Minibinder design against an ABC transporter from the Terrabacteria group

The binder covers a surface of this ABC transporter made of loops and neighbouring helices, where leucines, prolines and aromatic residues lie among several arginines. The binder has 63 residues and presents a helix and a β-sheet to this surface. Structures and effects on binding are all a prediction model's estimates, presumably sensible but never measured.

Target sequence: MLHVIGAMDTPDAGSVIVGGSEVTALSRGQQAAYRRTIGFVFQRFHLLPALSVRDNVAAPVLPYRTPYDKFARADELLNAVGLGDRGNSLPSRLSGGEQQRVAIARALINAPGLLLADEPTGNLDSVTGAGIVGLILDLRRDREMTVLVATHDPLVAGRCDRVIRLRDGRVVERVQS

Starting binder: DQPITTRIIIFRGRGRARANVYYYDENGEFLYRVRLPAETREAVKEQVRELAWLAFGVHIKLN

Structure prediction before any mutation:
């Protein structure tokens, strides 16, 4: 489901509407533009090993003119995820939890209204994963964005405002908060 | 949004591989260069694919 919401996959049937736009009706070029407006966090970190941590955070905006200093914003976001002094480091010097924090900072550089997190703690031990969930919830509050988390971990689901259960791609239960 | 800008990828085979990715604005003015060295050509290609996904939201094919 998150891959359809993120315009990464086409559904077999039905439609998806985000922010008043029918994502499933977009052309390939419109889908690419839509994908740049949302933040993605994956189980795999997808950091570029040849780039510094700071450059990894700025990567999504490097080909565009921006009204702000890209690298100053990257440093601000690194501070927000607790890595303020690591901008010059390479990803290989970071733990898995630290790499995920960089990926979260990267997901925020375009100031998205929607953050999609696909198994964001799946590669992490339980203590580190709890820290990542806490960080995402703090950032949601501080930046007024919607966060959609796909997870099979009931402890992660229990920290969300709503839980929607799926079976074979179909809604089987909704839990209100 | 697309791309361009202009993108140029350079691979050099001297025991290690590298791509240089150049970004240009709509007027053809240079904006930024990303250097992606790695141990193998496949590692370079993977980084270029990831960079294209991050910057443009597209999945590109490389030979």
């Amino acid at each position: 489901m998150l891959h359809v919401i993120g315009a990464m996959d086409t559904p077999d049937a039905g439609s998806v509407i985000v922010g008043g736009s029918e994502v499933t009706a977009l052309s390939r070029g419109q889908q690419a533009a839509y994908r740049r407006t949302i933040g993605f966090v994956f189980q795999r970190f997808h950091l570029l090993p040849a780039l510094s941590v700071r450059d990894n955070v700025a990567a999504p905006v490097l080909p565009y003119r921006t009204p702000y200093d890209k690298f100053a914003r990257a440093d601000e976001l690194l501070n927000a995820v607790g890595l303020g002094d690591r901008g010059n480091s390479l990803p290989s010097r970071l733990s898995g939890g630290e790499q995920q924090r960089v990926a979260i900072a990267r997901a925020l550089i375009n100031a998205p209204g929607l953050l999609l997190a696909d198994e964001p703690t799946g590669n992490l031990d339980s203590v580190t994963g709890a820290g990542i969930v806490g960080l995402i919830l703090d950032l949601r509050r501080d930046r007024e964005m919607t966060v959609l988390v796909a997870t099979h971990d009931p402890l992660v689901a229990g920290r969300c405002d709503r839980v929607i259960r799926l079976r074979d791609g179909r809604v089987v239960e909704r839990v209100q908060s | 949004d697309q791309p361009i800008t202009t993108r140029i990828i350079i691979f050099r085979g001297r025991g290690r591989a590298r791509a240089n990715v150049y970004y240009y604005d709509e007027n053809g003015e240079f904006l930024y260069r990303v250097r992606l060295p790695a141990e193998t050509r496949e590692a370079v290609k993977e980084q270029v694919r990831e960079l294209a996904w991050l910057a443009f939201g597209v999945h590109i094919k490389l030979n």

Replacements are always in the binder. Each mutant is made from, and compared with, the working design, meaning the best one so far.

1. Y32→H. This strand tyrosine rests against target L62 and F71. By the model, the mutant is about as likely to bind as the start, and it is not kept. Histidine retains both contacts, so a smaller ring seems sufficient.

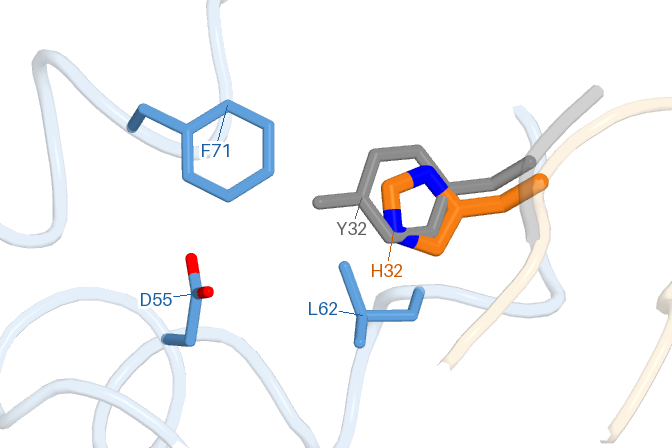
Y32→H near target D55, L62 and F71, with the old side chain gray, the new one orange and target residues blue. Each close-up shows one of several predicted models, with close polar atoms joined by dashes; the text goes by what most predictions agree on, which may be fewer bonds.

2. L51→V. The helix leucine sits against target L48. Binding becomes far less likely in the model, which finds no convincing placement for the mutant. Valine is also nonpolar but shorter, and may fail to fill the space beside L48.

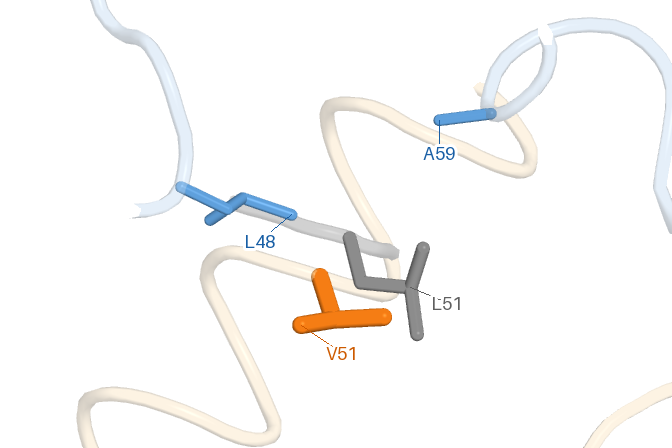
L51→V with target L48 and A59.

3. D1→E/L36→E/L54→A/A55→G. Binder D1 forms a salt bridge with target R36, L36 meets target L51, and L54 meets target R106. Binder A55 touches target P63, and its backbone hydrogen-bonds to target Y64. The model makes binding much less likely and yields no reliable complex. Stripping nonpolar surface and putting flexible glycine in the helix could both hurt, but the replacements cannot be judged separately.

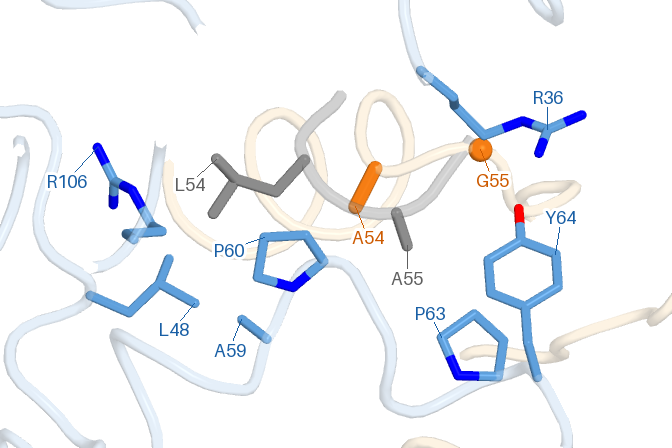
A55→G and L54→A, laid onto the earlier design's pose, with target R36, L48, A59, P60, P63, Y64 and R106.

4. P37→V. This strand proline lies against target A50. The mutant is predicted to be more likely to bind and becomes the working design. Valine only grazes A50, while binder Q47 loses its hydrogen bond to that residue's backbone and binder E50 leaves target L48. The contacts do not explain the gain; valine may simply suit a strand better.

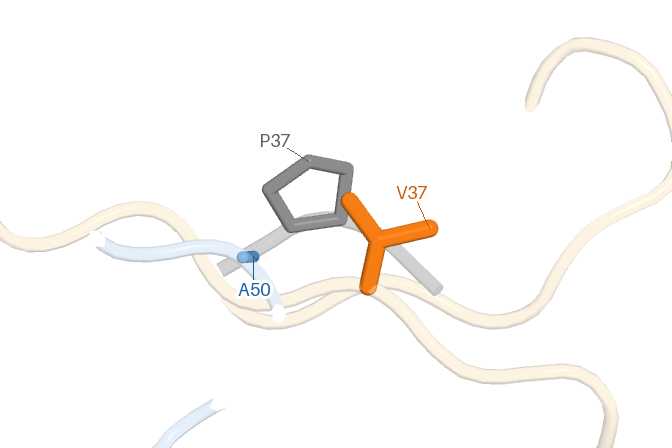
P37→V beside target A50.

5. N20→D/A43→E/E50→T/A55→P. Binder N20 and A43 have no lasting target contact. Binder E50 touches and hydrogen-bonds to target H46, and A55 lies by target P63 and Y64. The model rates this mutant less likely to bind, so it is dropped. Binder T50 meets target L48 instead, and P55 adds target P60 to the alanine's contacts. Proline may strain the helix, though nothing isolates that effect.

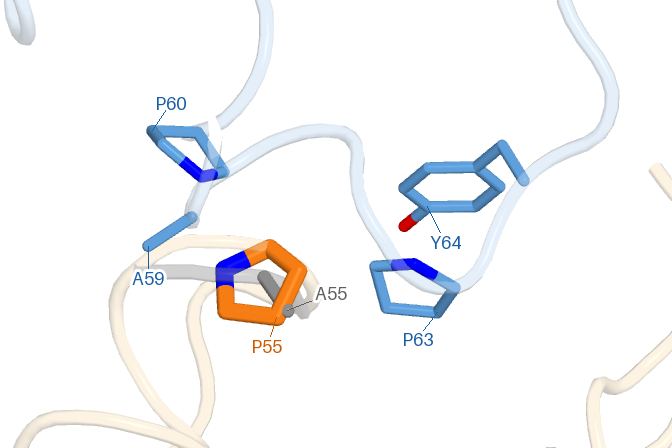
A55→P with target A59, P60, P63 and Y64.

6. R35→P. The binder's strand arginine only brushes target A50 and L51. The predicted likelihood of binding hardly moves, and the working design stands. Proline settles against target L51, a nonpolar contact that brings no evident advantage.

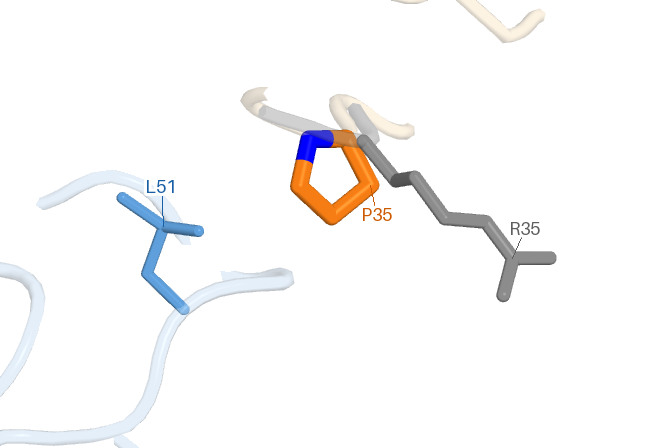
R35→P beside target L51.

7. I4→L. This loop isoleucine contacts target P63 and Y64. The model finds the mutant similarly likely to bind, and I4 stays. Leucine makes no lasting contact, but binder L31 now reaches target Y64, which may compensate.

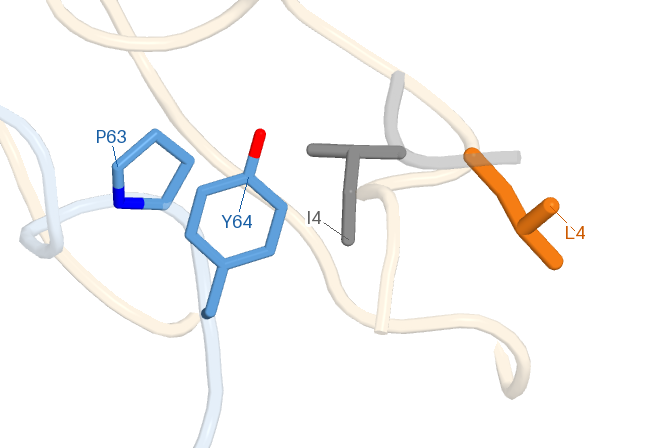
I4→L with target P63 and Y64.

8. L54→I. In the working design, this helix leucine lies against target P60 and R106. Binding is about equally likely by the model, so leucine remains. Isoleucine keeps both partners and adds target L48 and A59, while binder W53 loses target F40. The site seems to accept either shape of a medium-sized aliphatic side chain.

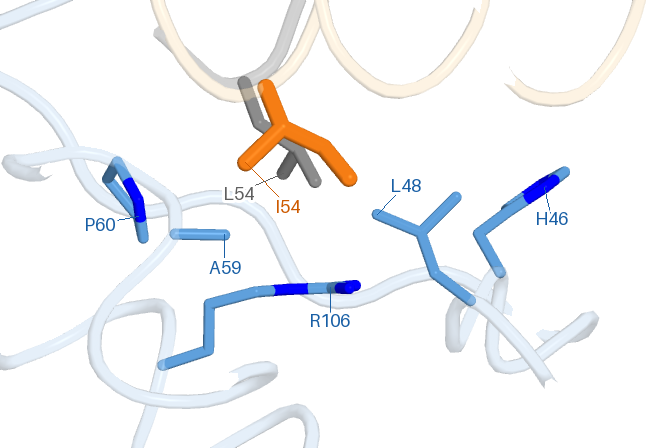
L54→I among target H46, L48, A59, P60 and R106.

9. L36→F. The strand leucine now makes only glancing contact with target A50. The mutant is less likely to bind, by the model, and is set aside. The ring reaches target L48 and L51, and binder Q47 regains its hydrogen bond to target A50. However, Q47 loses target L48 and binder L54 loses target P60, suggesting that the added bulk shifts the helix.

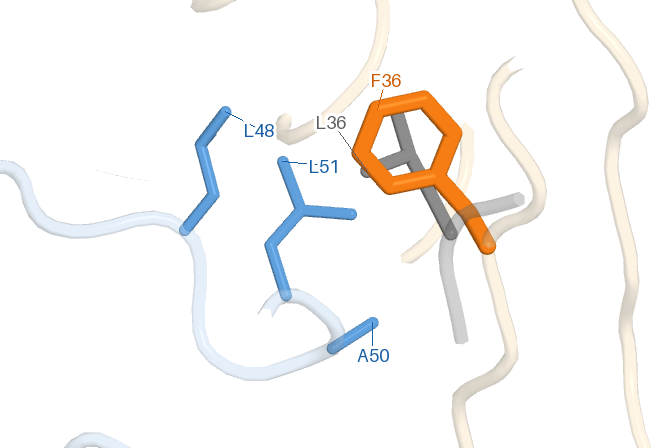
L36→F with target L48, A50 and L51.

10. L54→K. The leucine that meets target P60 and R106 becomes lysine. The modelled likelihood of binding falls sharply, and no dependable arrangement of the complex emerges. A positive charge is probably costly in a largely nonpolar site next to an arginine.

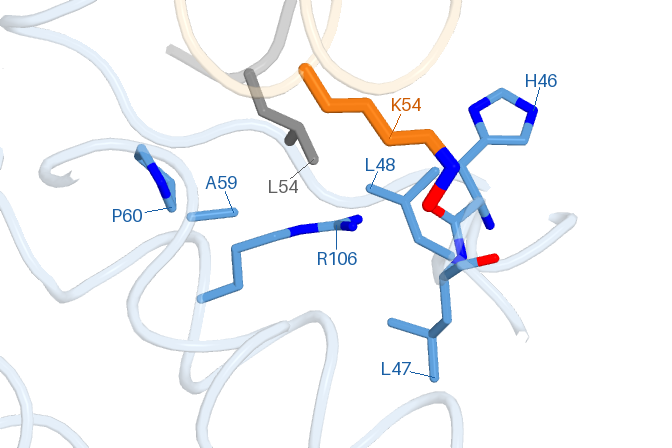
L54→K with target H46, L47, L48, A59, P60 and R106.

11. L51→E. Binder L51 rests on target L48. By the model, the mutant is far less likely to bind. Glutamate merely skims target L48, A59, L62 and P63, none of which offers a charged partner. Together with the valine result, this suggests a need for both nonpolar character and enough size.

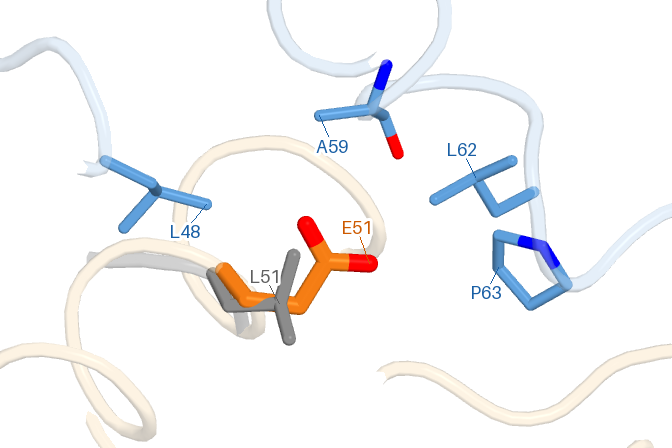
L51→E among target L48, A59, L62 and P63.

12. T5→I. This threonine, in the binder's first strand, has no persistent contact with the target. Binding is more likely in the model, and the mutant becomes the working design. Isoleucine makes no steady contact either, and binder E50 loses its hydrogen bond to target H46. The interface offers no explanation, though the binder's own fold might benefit.

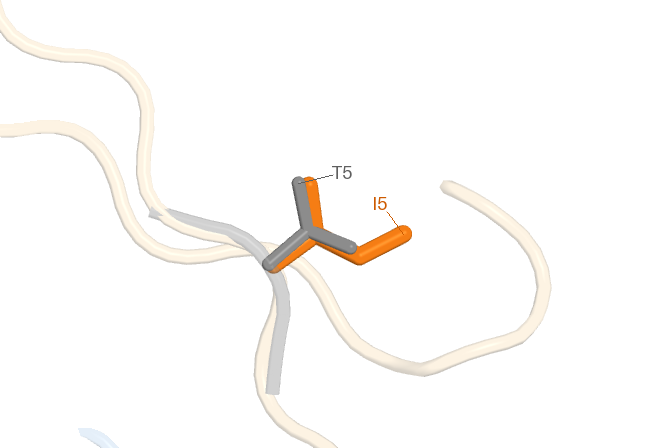
T5→I, with no target residue close enough to be drawn.

13. E50→T. The helix glutamate currently touches target H46 and L48. The model judges the mutant more likely to bind, and it is carried forward. Threonine keeps only L48, and a small uncharged residue may suit that leucine better than a carboxylate does. This replacement was also in mutant 5, so that setback probably came from its companions or the different background.

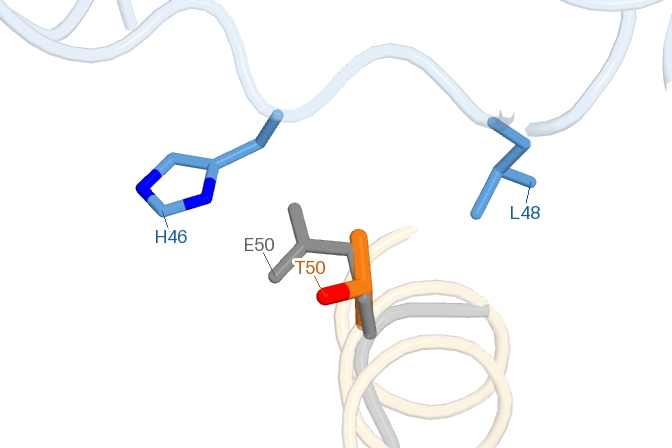
E50→T with target H46 and L48.

14. P3→K/R35→P/A52→M/W53→M. Binder P3 and A52 make no lasting target contact, R35 brushes target A50 and L51, and helix residue W53 lies against target M8, F40 and F42. This combination is more likely to bind, by the model, and is the new working design. Binder M53 contacts target M8 and R35, P35 meets target L51, and K3 and M52 have no steady partners. Binder Q2 gains contact with target R65 as binder E29 loses its salt bridge there. Flexible methionine may fit more easily than tryptophan, but no single replacement can be credited; R35→P alone made little difference earlier.

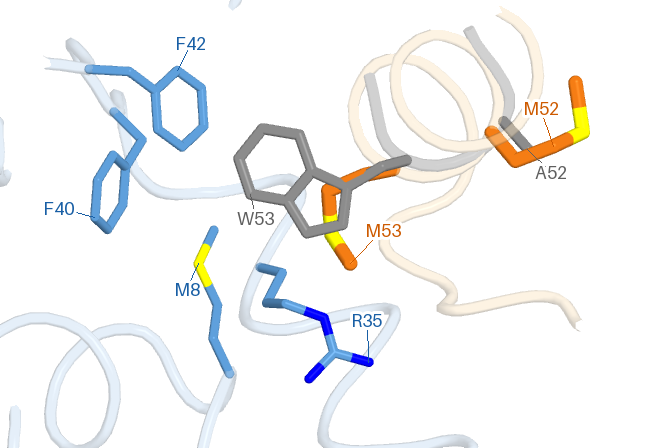
W53→M and A52→M with target M8, R35, F40 and F42.

15. I4→W/Y32→E/L54→W/V58→W. Binder I4 meets target P63 and Y64, Y32 meets target L62 and F71, and L54 meets target P60 and R106. Binder V58, in a loop, grazes target A32 and R35. The model rates binding far less likely. Binder W54 extends to target F40, F42 and H46, hydrogen-bonding to the H46 backbone. However, binder E32 loses target F71, W4 and W58 engage little or nothing, and Q2 loses target Y64 and R65. The bulky rings may unseat the binder, though the cause cannot be narrowed to one position.

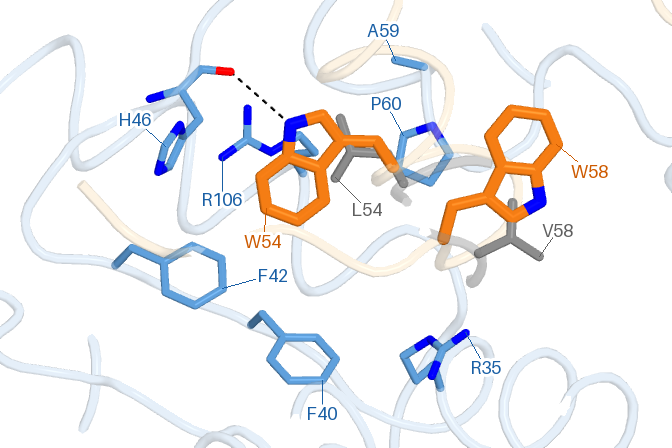
L54→W and V58→W with target R35, F40, F42, H46, A59, P60 and R106.

16. Q2→D/Y23→A/L31→A/A55→T. Binder Q2 touches target Y64 and R65, hydrogen-bonding to the R65 backbone. Binder Y23 covers target L62 and P63, L31 brushes target P63 and R65, and A55 sits by target P63 and Y64. Binding is much less likely by the model, which cannot place the mutant with confidence. All these replacements border one target loop, so lost packing and crowding by threonine may compound each other.

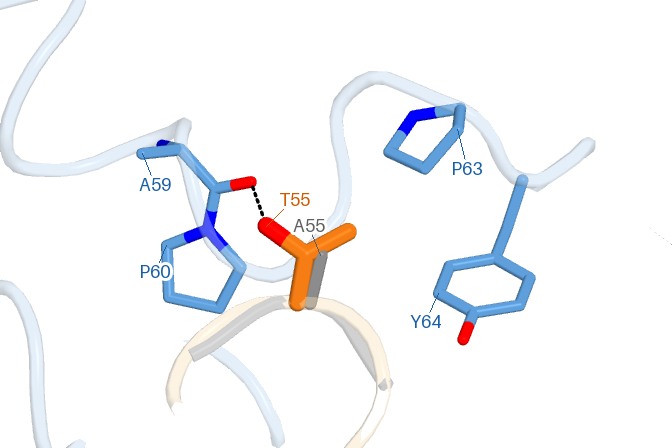
A55→T with target A59, P60, P63 and Y64.

17. L51→I. The helix leucine facing target L48 becomes its isomer. The modelled likelihood of binding is essentially unchanged, and leucine stays. Isoleucine preserves the L48 contact. Since it is β-branched like valine, valine's problem was probably size.

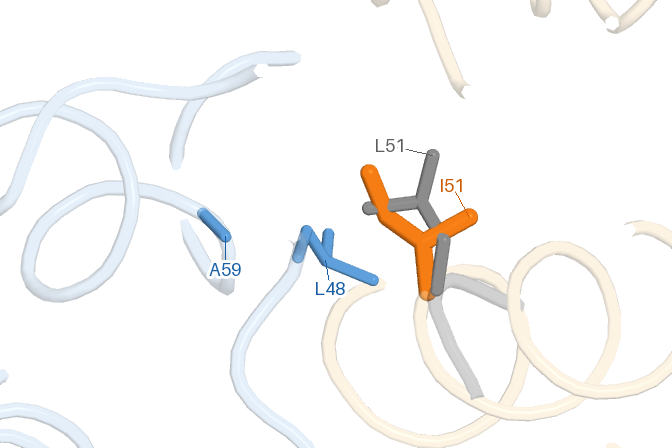
L51→I with target L48 and A59.

18. Y23→W. This strand tyrosine covers target L62 and P63. By the model, binding is no more or less likely to any clear degree, so the mutant is not kept. Tryptophan covers the same residues, suggesting that either aromatic serves.

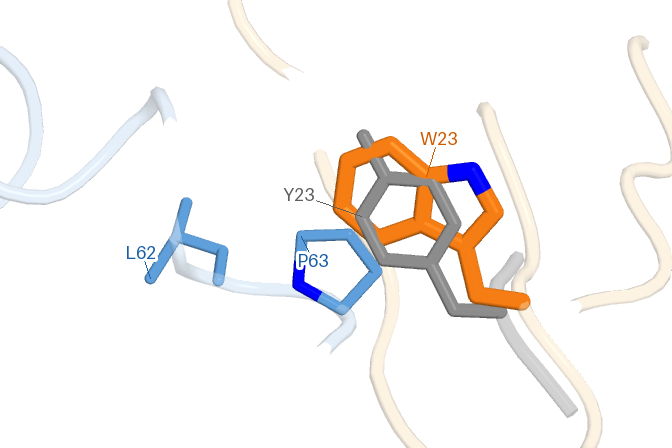
Y23→W with target L62 and P63.

The best design is mutant 14, which carries P3→K/T5→I/R35→P/P37→V/E50→T/A52→M/W53→M. By the model it is far more likely to bind than the start, and its interface is predicted with confidence.

Final binder: DQKIITRIIIFRGRGRARANVYYYDENGEFLYRVPLVAETREAVKEQVRTLMMLAFGVHIKLN

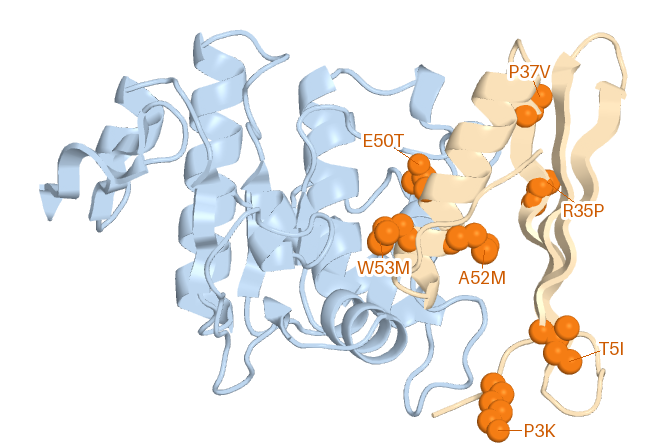
The final complex, with the target pale blue, the binder pale orange and side chains that differ from the start as orange spheres.

The predictions favor a binder that covers target L48, L51 and the stretch from P60 to Y64 with closely fitted nonpolar side chains. Binder positions 51 and 54 do best with leucine or isoleucine. Aromatics at binder 23 and 32 cover target L62, P63 and F71, with some freedom in ring size. Binder A55 and F56 meet target P63 and Y64, and every mutant that replaces A55 fares worse, though always alongside other changes. At the edges, binder D25 pairs with target R65, while Q2 and G57 hydrogen-bond to target R65 and R35, respectively.

The model also prefers threonine at binder 50, valine at 37 and isoleucine at 5, none of which adds a contact, and it accepts methionine at 53. It disfavors glutamate or valine at binder 51, lysine at 54 and phenylalanine at 36.